# Shaping a minibinder for a DUF1795 domain

The target was a DUF1795 domain-containing protein from Betaproteobacteria.

Target sequence: MHNDTDRIHFHEGSIALPPGFEDRTTNLFVPTDPATQPNLSVARDWLKDGEALAAYVDRQLGVLKARMPGHRLLSRQAEQLGPDARVLDGERIDATYRSGSQTIRQRQAVFVVAPRRALIFTASSPAALDEAFEAFWRAWLGGYRSPDSPQDSSPNHPD

Starting binder sequence: EPKGGVGFLTATLTHSMAKDVQKLIRKKKEKGEPISEKDLRELLKKIAKKIAAIAEAEIEEAQK

A model of the two together, with the target as the first chain:
Amino acid sequence: MHNDTDRIHFHEGSIALPPGFEDRTTNLFVPTDPATQPNLSVARDWLKDGEALAAYVDRQLGVLKARMPGHRLLSRQAEQLGPDARVLDGERIDATYRSGSQTIRQRQAVFVVAPRRALIFTASSPAALDEAFEAFWRAWLGGYRSPDSPQDSSPNHPD
Amino acid sequence: EPKGGVGFLTATLTHSMAKDVQKLIRKKKEKGEPISEKDLRELLKKIAKKIAAIAEAEIEEAQK
């Protein structure tokens, strides 16, 4: 099979995904000081056939409520991914959960980046989501570049 | 053909497990103590419960 559309890309390169395998890659980024800085992740998921993004989020919230006692939804609203010139519209939630006696504040944002393909950005903060966090969050999502972006480097560089 | 997933739960519990590890490391570093076998057993119990929750959610979704 010579289909480059099945390549999985990561920071260090790419590799072909064998037939019959599903990409469930999660990038977890941990801070140098986890007592004061959030853990971050980028995850991938599938929407069900015919499932609108709002229905997907409804279903995810139902799963969270059923499987994670103590998870509390604080807000749900629209969110944008990418630079101002080419934003993707999606949804985000803010929620809390307990880690022992500590309350962790979590933000999850989801975007459909290809047919049925969800990309989920998550930050779990040990502290309140203050103005510094909001600026960080905007910068983080604003830095997203799609594979077709003019600013992206080709994985197959000439030479 | 991929089925619908439980991505928010998976991400949330991954972060929760990472926090469990981070808190244990910090606690022992602050006390100047090594991580004990008891500490590892307690950590393993927390992690196993969270992995089970993810697995149960995935199984339920696959049955639909």

All the structures and binding outcomes described here were computational predictions, not measured results.

## Step 1: Ser16Tyr + Glu61Asp

We begin with Ser16Tyr + Glu61Asp, which the calculation strongly disfavored relative to the starting design. Ser16, in the binder's first helix, had rested against target Tyr97. The much larger tyrosine kept that neighbor and also reached target Met68, Ser99 and Ile104. In the second helix, the shorter Asp61 preserved the salt bridges to target Lys48 and Arg59.

Elsewhere, binder Lys19 lost its hydrogen bond to the backbone of target Pro34, and binder Arg26 left target Ala35. Perhaps the bulky ring displaced that end of the first helix, but neither mutation was tested alone. Both were dropped.

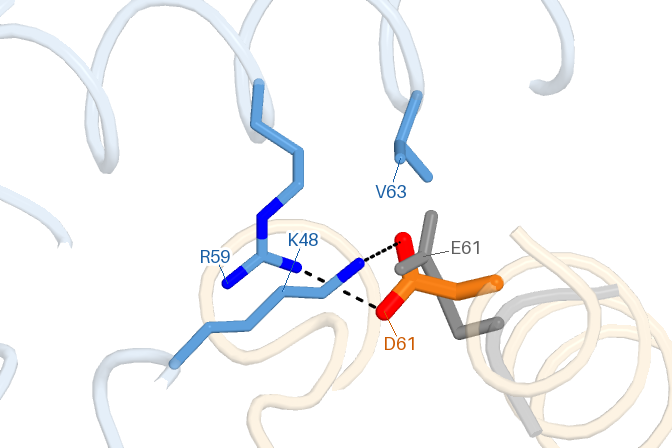
Binder Glu61Asp with target Lys48, Arg59 and Val63, showing the old side chain in gray, the new one in orange and target residues in blue. These views use one predicted model apiece and draw its polar contacts as dashes; the text counts only contacts that most of the models share.

## Step 2: Lys23Met

Lys23Met was expected to leave affinity about the same. This first-helix lysine had hydrogen-bonded to target Ser99, including its backbone. Methionine has no side-chain donor, and it only grazed target Ser99 and Gln102. Apparently the lysine's hydrogen bonds were worth little, as often happens where water can compete for them. The starting design stayed in place.

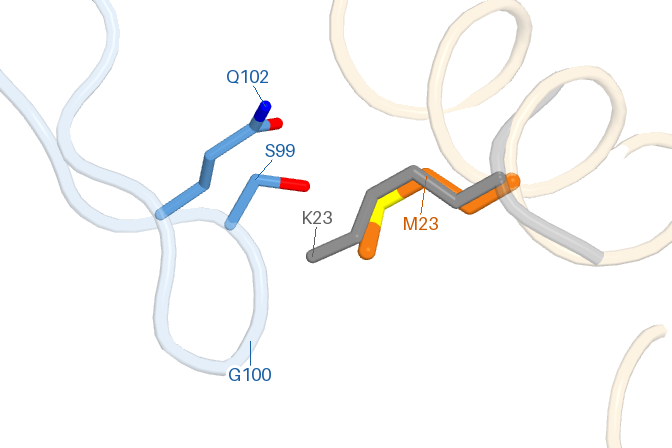
Binder Lys23Met beside target Ser99, Gly100 and Gln102.

## Step 3: Ala18Lys

The calculation was indifferent to Ala18Lys. In the first helix, alanine had scarcely reached target Leu28 and Asn39, whereas lysine laid its long chain against target Leu28 and Val30. Meanwhile, binder Glu58 lost its salt bridge to target Arg24, and binder Glu1 came close to the similarly charged target Asp49. Gains and losses may have canceled, and Ala18 was retained.

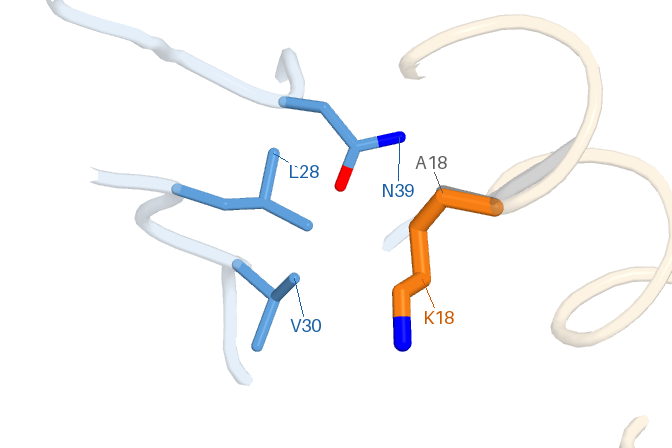
Binder Ala18Lys with target Leu28, Val30 and Asn39.

## Step 4: Pro2Leu + Ala18Pro

Next came Pro2Leu + Ala18Pro, a pair expected to reduce affinity greatly. Pro2, in the binder's opening loop, had nestled against target Glu22 and Trp46, with its backbone hydrogen-bonded to target Arg116. The mutant could not be placed reliably on the target, so we have no new contacts to compare.

Proline lacks the backbone hydrogen that a helix needs, so at position 18 it may have disrupted the first helix. Losing the loop's rigid proline could also have mattered. Neither mutation was kept.

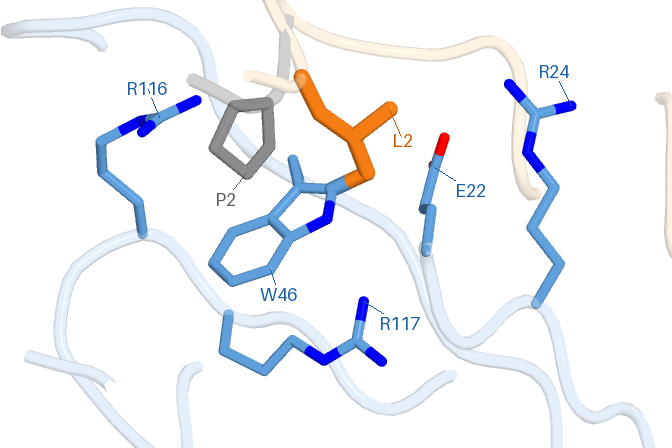
Binder Pro2Leu with target Glu22, Arg24, Trp46, Arg116 and Arg117.

## Step 5: Glu60Gln

Glu60Gln made no appreciable difference to predicted affinity. The salt bridge from this second-helix position to target Arg67 became a hydrogen bond, and binder Ser16 slipped off target Tyr97. A neutral polar partner seemed sufficient here, possibly because binder Glu56 still offered that arginine a negative charge. Glu60 remained.

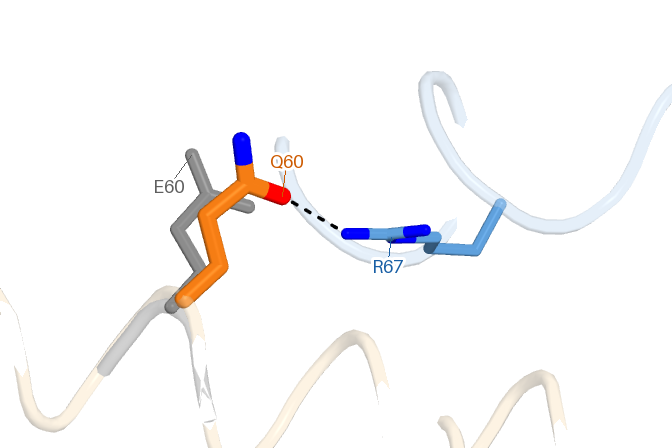
Binder Glu60Gln next to target Arg67.

## Step 6: Glu58His

Glu58His, also in the second helix, was neither favored nor disfavored by the calculation. Glutamate had formed a salt bridge with target Arg24, while histidine simply leaned against it. The backbone of binder Lys3 gained hydrogen bonds to target Glu22 and Arg24, and binder Thr14 met target Leu28. Either these additions compensated or the salt bridge had contributed little. The mutation was set aside.

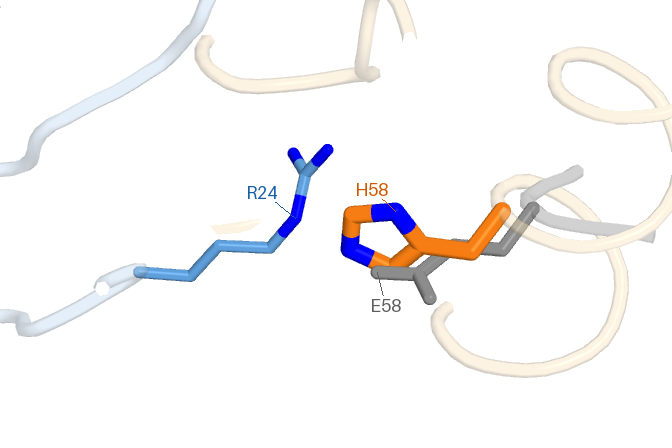
Binder Glu58His next to target Arg24.

## Step 7: Glu1Gly

Glu1Gly was favored by the calculation, and this variant became the best design so far. The direct contacts did not explain why. Neither residue at the tip of the opening loop engaged the target steadily, and binder Gly5 actually lost a backbone hydrogen bond to target Asp45.

Recall, though, that binder Glu1 had approached target Asp49 in step 3. Removing the negative charge may have relieved some repulsion, which can act without contact.

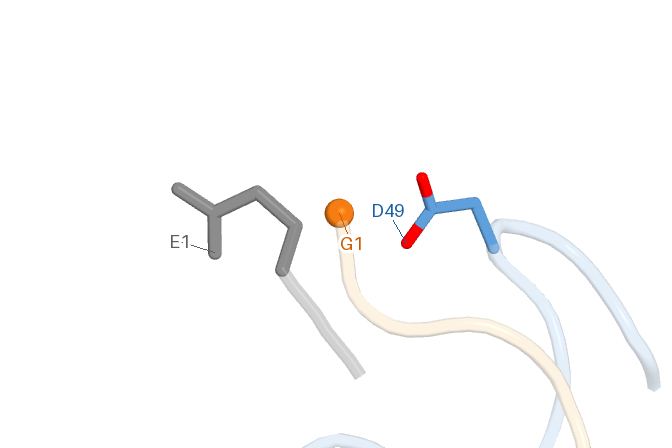
Binder Glu1Gly with target Asp49, the old binder being overlaid on the new pose.

## Step 8: Leu9Lys + Ala11Val

With Gly1 in place, Leu9Lys + Ala11Val was heavily disfavored by the calculation and discarded. Both positions lay in the first helix. Leu9 had covered target Val63, Leu64 and Arg67, while Ala11 had lightly brushed target Ser41, Gln108 and Thr122.

No dependable bound arrangement emerged for the mutant. Lysine would have brought a positive charge onto a hydrophobic patch beside an arginine, and branched valine might have crowded its site or weakened the helix. We cannot separate those possibilities.

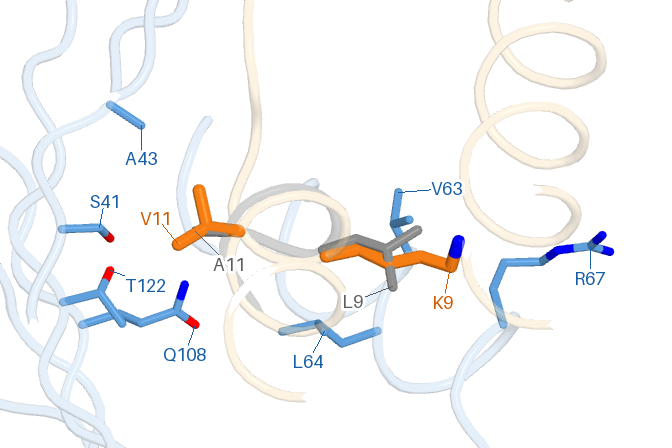
Binder Leu9Lys + Ala11Val with target Ser41, Val63, Leu64, Arg67, Gln108 and Thr122.

## Step 9: Gly7Ala

Predicted affinity held roughly steady with Gly7Ala. At the start of the first helix, alanine kept glycine's backbone hydrogen bonds to target Asp45 and Gln60, and its methyl group met target Asp45 and Ile120. Binder Gly5 regained its bond to target Asp45 but lost its backbone pairing with target Trp46. Binder Phe8 and Arg26 also drew away from target Val57 and Ala35, respectively. It looked like an even trade, and Gly7 stayed.

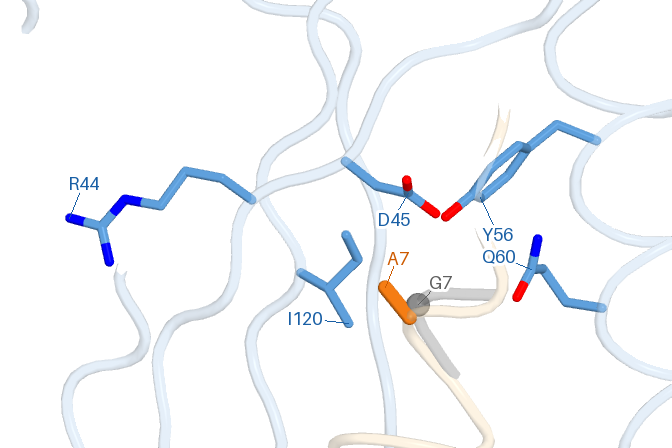
Binder Gly7Ala among target Arg44, Asp45, Tyr56, Gln60 and Ile120.

## Step 10: Leu9Gln + Glu56Lys

Leu9Gln + Glu56Lys was expected to reduce affinity sharply and was not carried forward. Binder Gln9 still lay against target Val63 and Leu64, but exchanged target Arg67 for Met68. In the second helix, Glu56 had formed a salt bridge with that same arginine, which Lys56 hardly touched.

So we have two plausible costs: a polar amide on a hydrophobic surface, and a charge reversal beside an arginine. Both polar replacements of Leu9 had now accompanied large setbacks, although each came with another mutation.

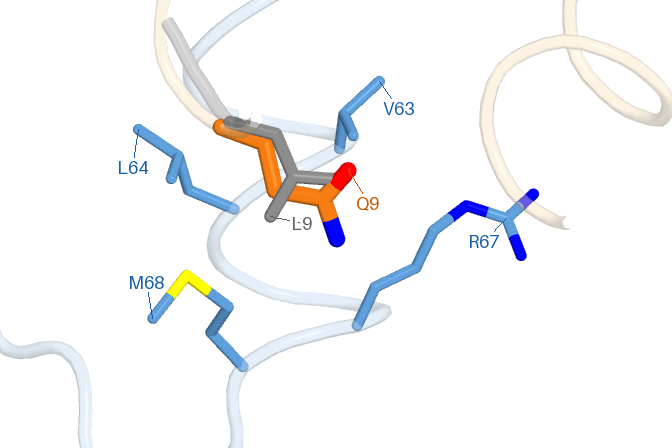
Binder Leu9Gln with target Val63, Leu64, Arg67 and Met68.

## Step 11: Thr12Ser

The calculation rated Thr12Ser about level with the best design so far. Serine preserved this first-helix position's hydrogen bonds to target Gln106 and Gln108, along with its contact with target Met68. It no longer fitted closely against target Tyr97 and Gln106, and binder Phe8 lost touch with target Val57. This suggested that threonine's methyl group was dispensable while the hydroxyl remained. Thr12 was retained.

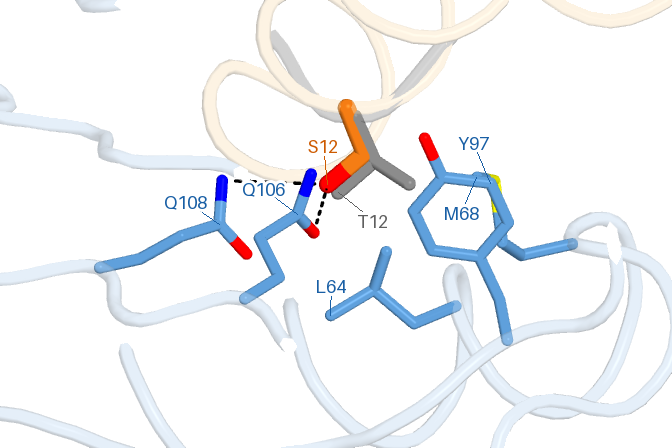
Binder Thr12Ser among target Leu64, Met68, Tyr97, Gln106 and Gln108.

## Step 12: Phe8Tyr

Phe8Tyr was disfavored by the calculation. From the first helix, phenylalanine had occupied a pocket lined by target Tyr56, Val57, Gln60, Leu64, Ile93, Gln108, Val110 and Ile120. Tyrosine kept all those neighbors, as well as the backbone hydrogen bonds to target Gln60 and Gln108.

Notice, however, that its hydroxyl gained no hydrogen bond to the target. Extra bulk and an unsatisfied polar group in a largely hydrophobic pocket were the likely costs. A hydrogen bond from binder Gly5 to target Asp45 and a salt bridge from binder Arg26 to target Asp33 appeared, but did not rescue the variant, and it was dropped.

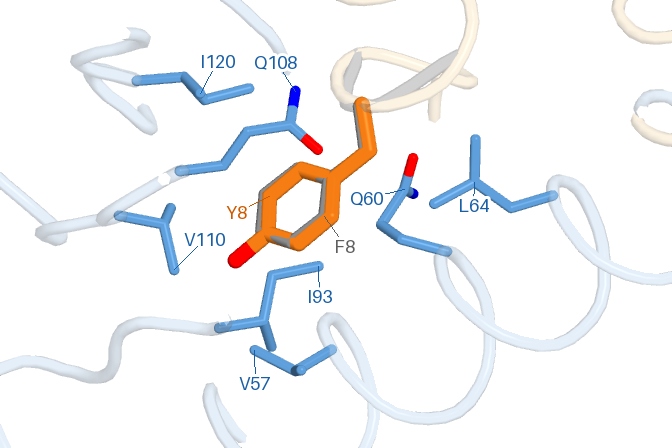
Binder Phe8Tyr among target Val57, Gln60, Leu64, Ile93, Gln108, Val110 and Ile120.

## Step 13: Lys19His + Lys23Asp

Farther along the first helix, Lys19His + Lys23Asp was expected to enhance affinity, and both mutations joined Gly1 in the best design so far. Lys19 had hydrogen-bonded to the backbone of target Pro34. Histidine, whose compact ring can both donate and accept, bonded instead to target Asn39 and Ser124 and settled against Ile104 and Ser125 on the target's strands.

Binder position 23 switched from target Ser99 to Ser101, hydrogen-bonding to its backbone and side chain while resting on target Gln102. Binder Ser16 took up hydrogen bonds to Ser99, binder Thr12 reached target Leu64, and binder Arg26 left target Ala35. The shorter side chains may have let the helix sit more snugly, but we can credit only the pair.

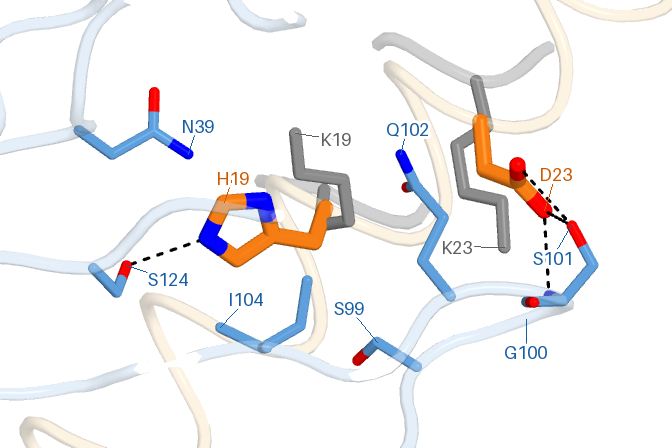
Binder Lys19His + Lys23Asp with target Asn39, Ser99, Ser101, Gln102, Ile104 and Ser124.

## Step 14: Gly1Thr

Gly1Thr left expected affinity essentially unchanged, so glycine stayed. Where glycine had lacked a steady partner, threonine just skimmed target Arg116. Binder Pro2 shifted from resting on that arginine to resting on target Glu22 and Trp46. The similar showing of two uncharged residues fitted the idea that step 7 owed more to removing glutamate than to introducing glycine.

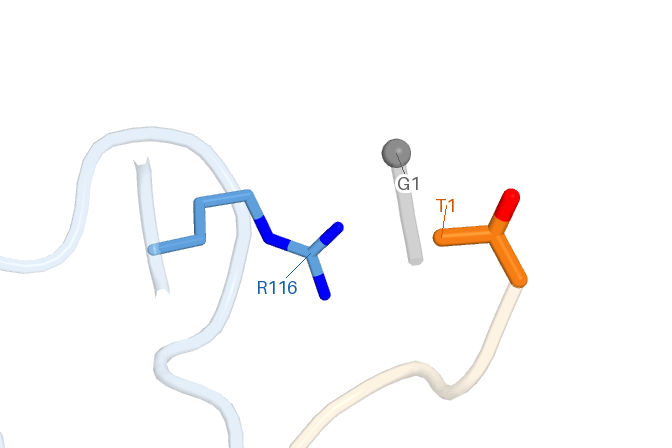
Binder Gly1Thr with target Arg116, the old binder being overlaid on the new pose.

## Step 15: Phe8Leu

Phe8Leu was favored by the calculation and carried into the best design so far. Leucine remained against target Tyr56, Gln60, Gln108, Val110 and Ile120, with its backbone hydrogen bonds intact. It gave up target Val57, Leu64 and Ile93 and gained nothing new, so contacts alone did not account for the result.

Consider the whole series, though: leucine was preferred to phenylalanine, and phenylalanine earlier to tyrosine. The pocket may have accommodated a smaller nonpolar side chain with less strain, and leucine's liking for helices could have helped.

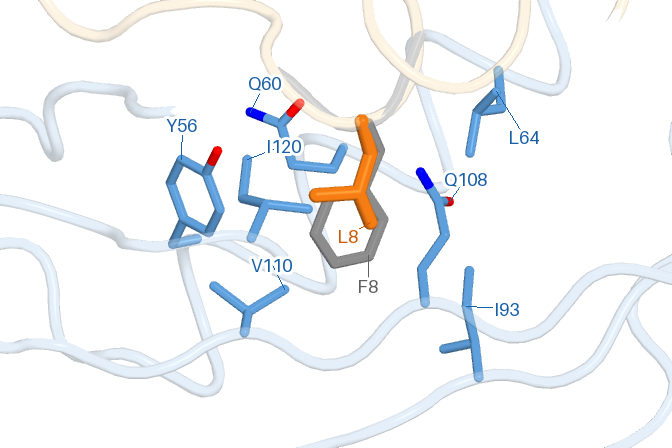
Binder Phe8Leu among target Tyr56, Gln60, Leu64, Ile93, Gln108, Val110 and Ile120.

## Step 16: Gly7Ala + Ala18Val

Gly7Ala + Ala18Val came out roughly neutral in the calculation. Binder Ala7 again preserved the backbone hydrogen bonds and pressed against target Asp45. Ala18 had made only glancing contact with target Asn39, and valine extended that faint touch to target Leu28 and Val30. Binder His19 fitted less closely against Asn39, and binder Lys27 lost a hydrogen bond to target Ser101. The added bulk seemed tolerated without benefit, and the pair was not adopted.

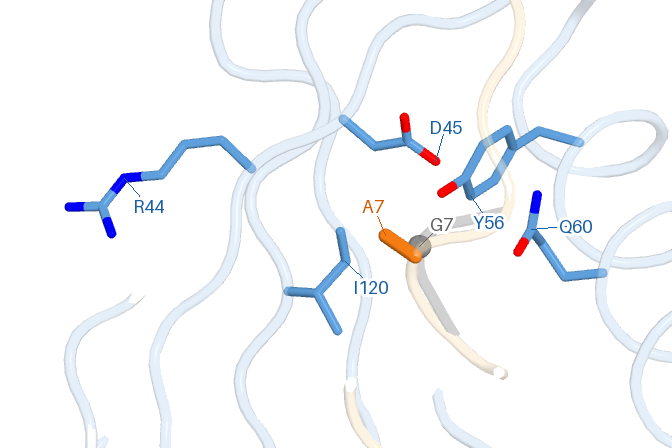
Binder Gly7Ala with target Arg44, Asp45, Tyr56, Gln60 and Ile120.

## Step 17: Leu13Phe

Leu13Phe was expected neither to enhance nor to reduce affinity appreciably. Both side chains lay against target Met68 from the first helix, so the larger ring found no additional partner, which may explain the tie. Binder Asp20 gained a hydrogen bond to target Ser99 without evident benefit. Leu13 remained.

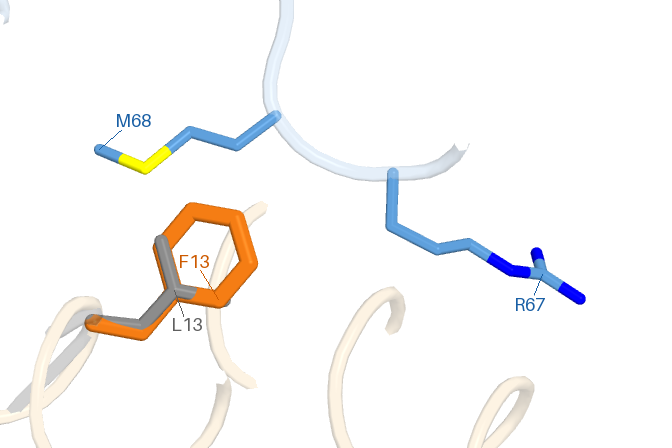
Binder Leu13Phe beside target Arg67 and Met68.

## The final design and what the predictions favored

The best design overall came from step 15 and carried Glu1Gly + Phe8Leu + Lys19His + Lys23Asp. The calculation strongly favored it over the starting binder and placed it on the target with confidence.

Final binder sequence: GPKGGVGLLTATLTHSMAHDVQDLIRKKKEKGEPISEKDLRELLKKIAKKIAAIAEAEIEEAQK

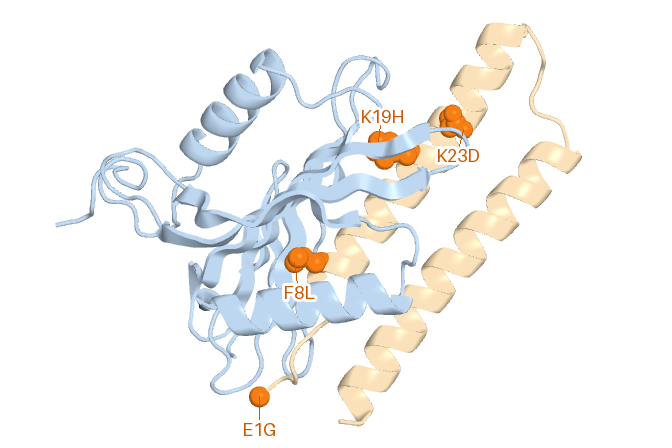
The whole final complex, with the target in pale blue, the binder in pale orange and side chains that differ from the start as orange spheres.

So what did this target want? The binder's first helix carried most of the modeled interface. The predictions favored a medium-sized nonpolar residue, leucine, at position 8, facing target Tyr56, Val110 and Ile120. They were also consistent with keeping hydrophobic Leu9 against target Val63 and Leu64, and accepted leucine or phenylalanine at position 13.

Polar residues supplied much of the rest. Either threonine or serine at binder position 12 served target Gln106 and Gln108, while binder His15, never varied, bonded to target Ser41 and Ser124. Binder His19 and Asp23 were favored together, the former engaging target Asn39 and Ser124, the latter the target loop around Ser101.

Outside that helix, the predictions preferred an uncharged first residue on a loop that held the target largely through backbone hydrogen bonds. Acidic residues in the second helix faced target Arg24, Lys48, Arg59 and Arg67, although binder Glu58 and Glu60 were individually replaceable.

Finally, the predictions argued against tyrosine at binder position 8. With less certainty, because these mutations came in pairs, they also warned against a polar residue at 9, a bulky ring at 16, proline within the first helix, and a positive charge at 56 facing target Arg67.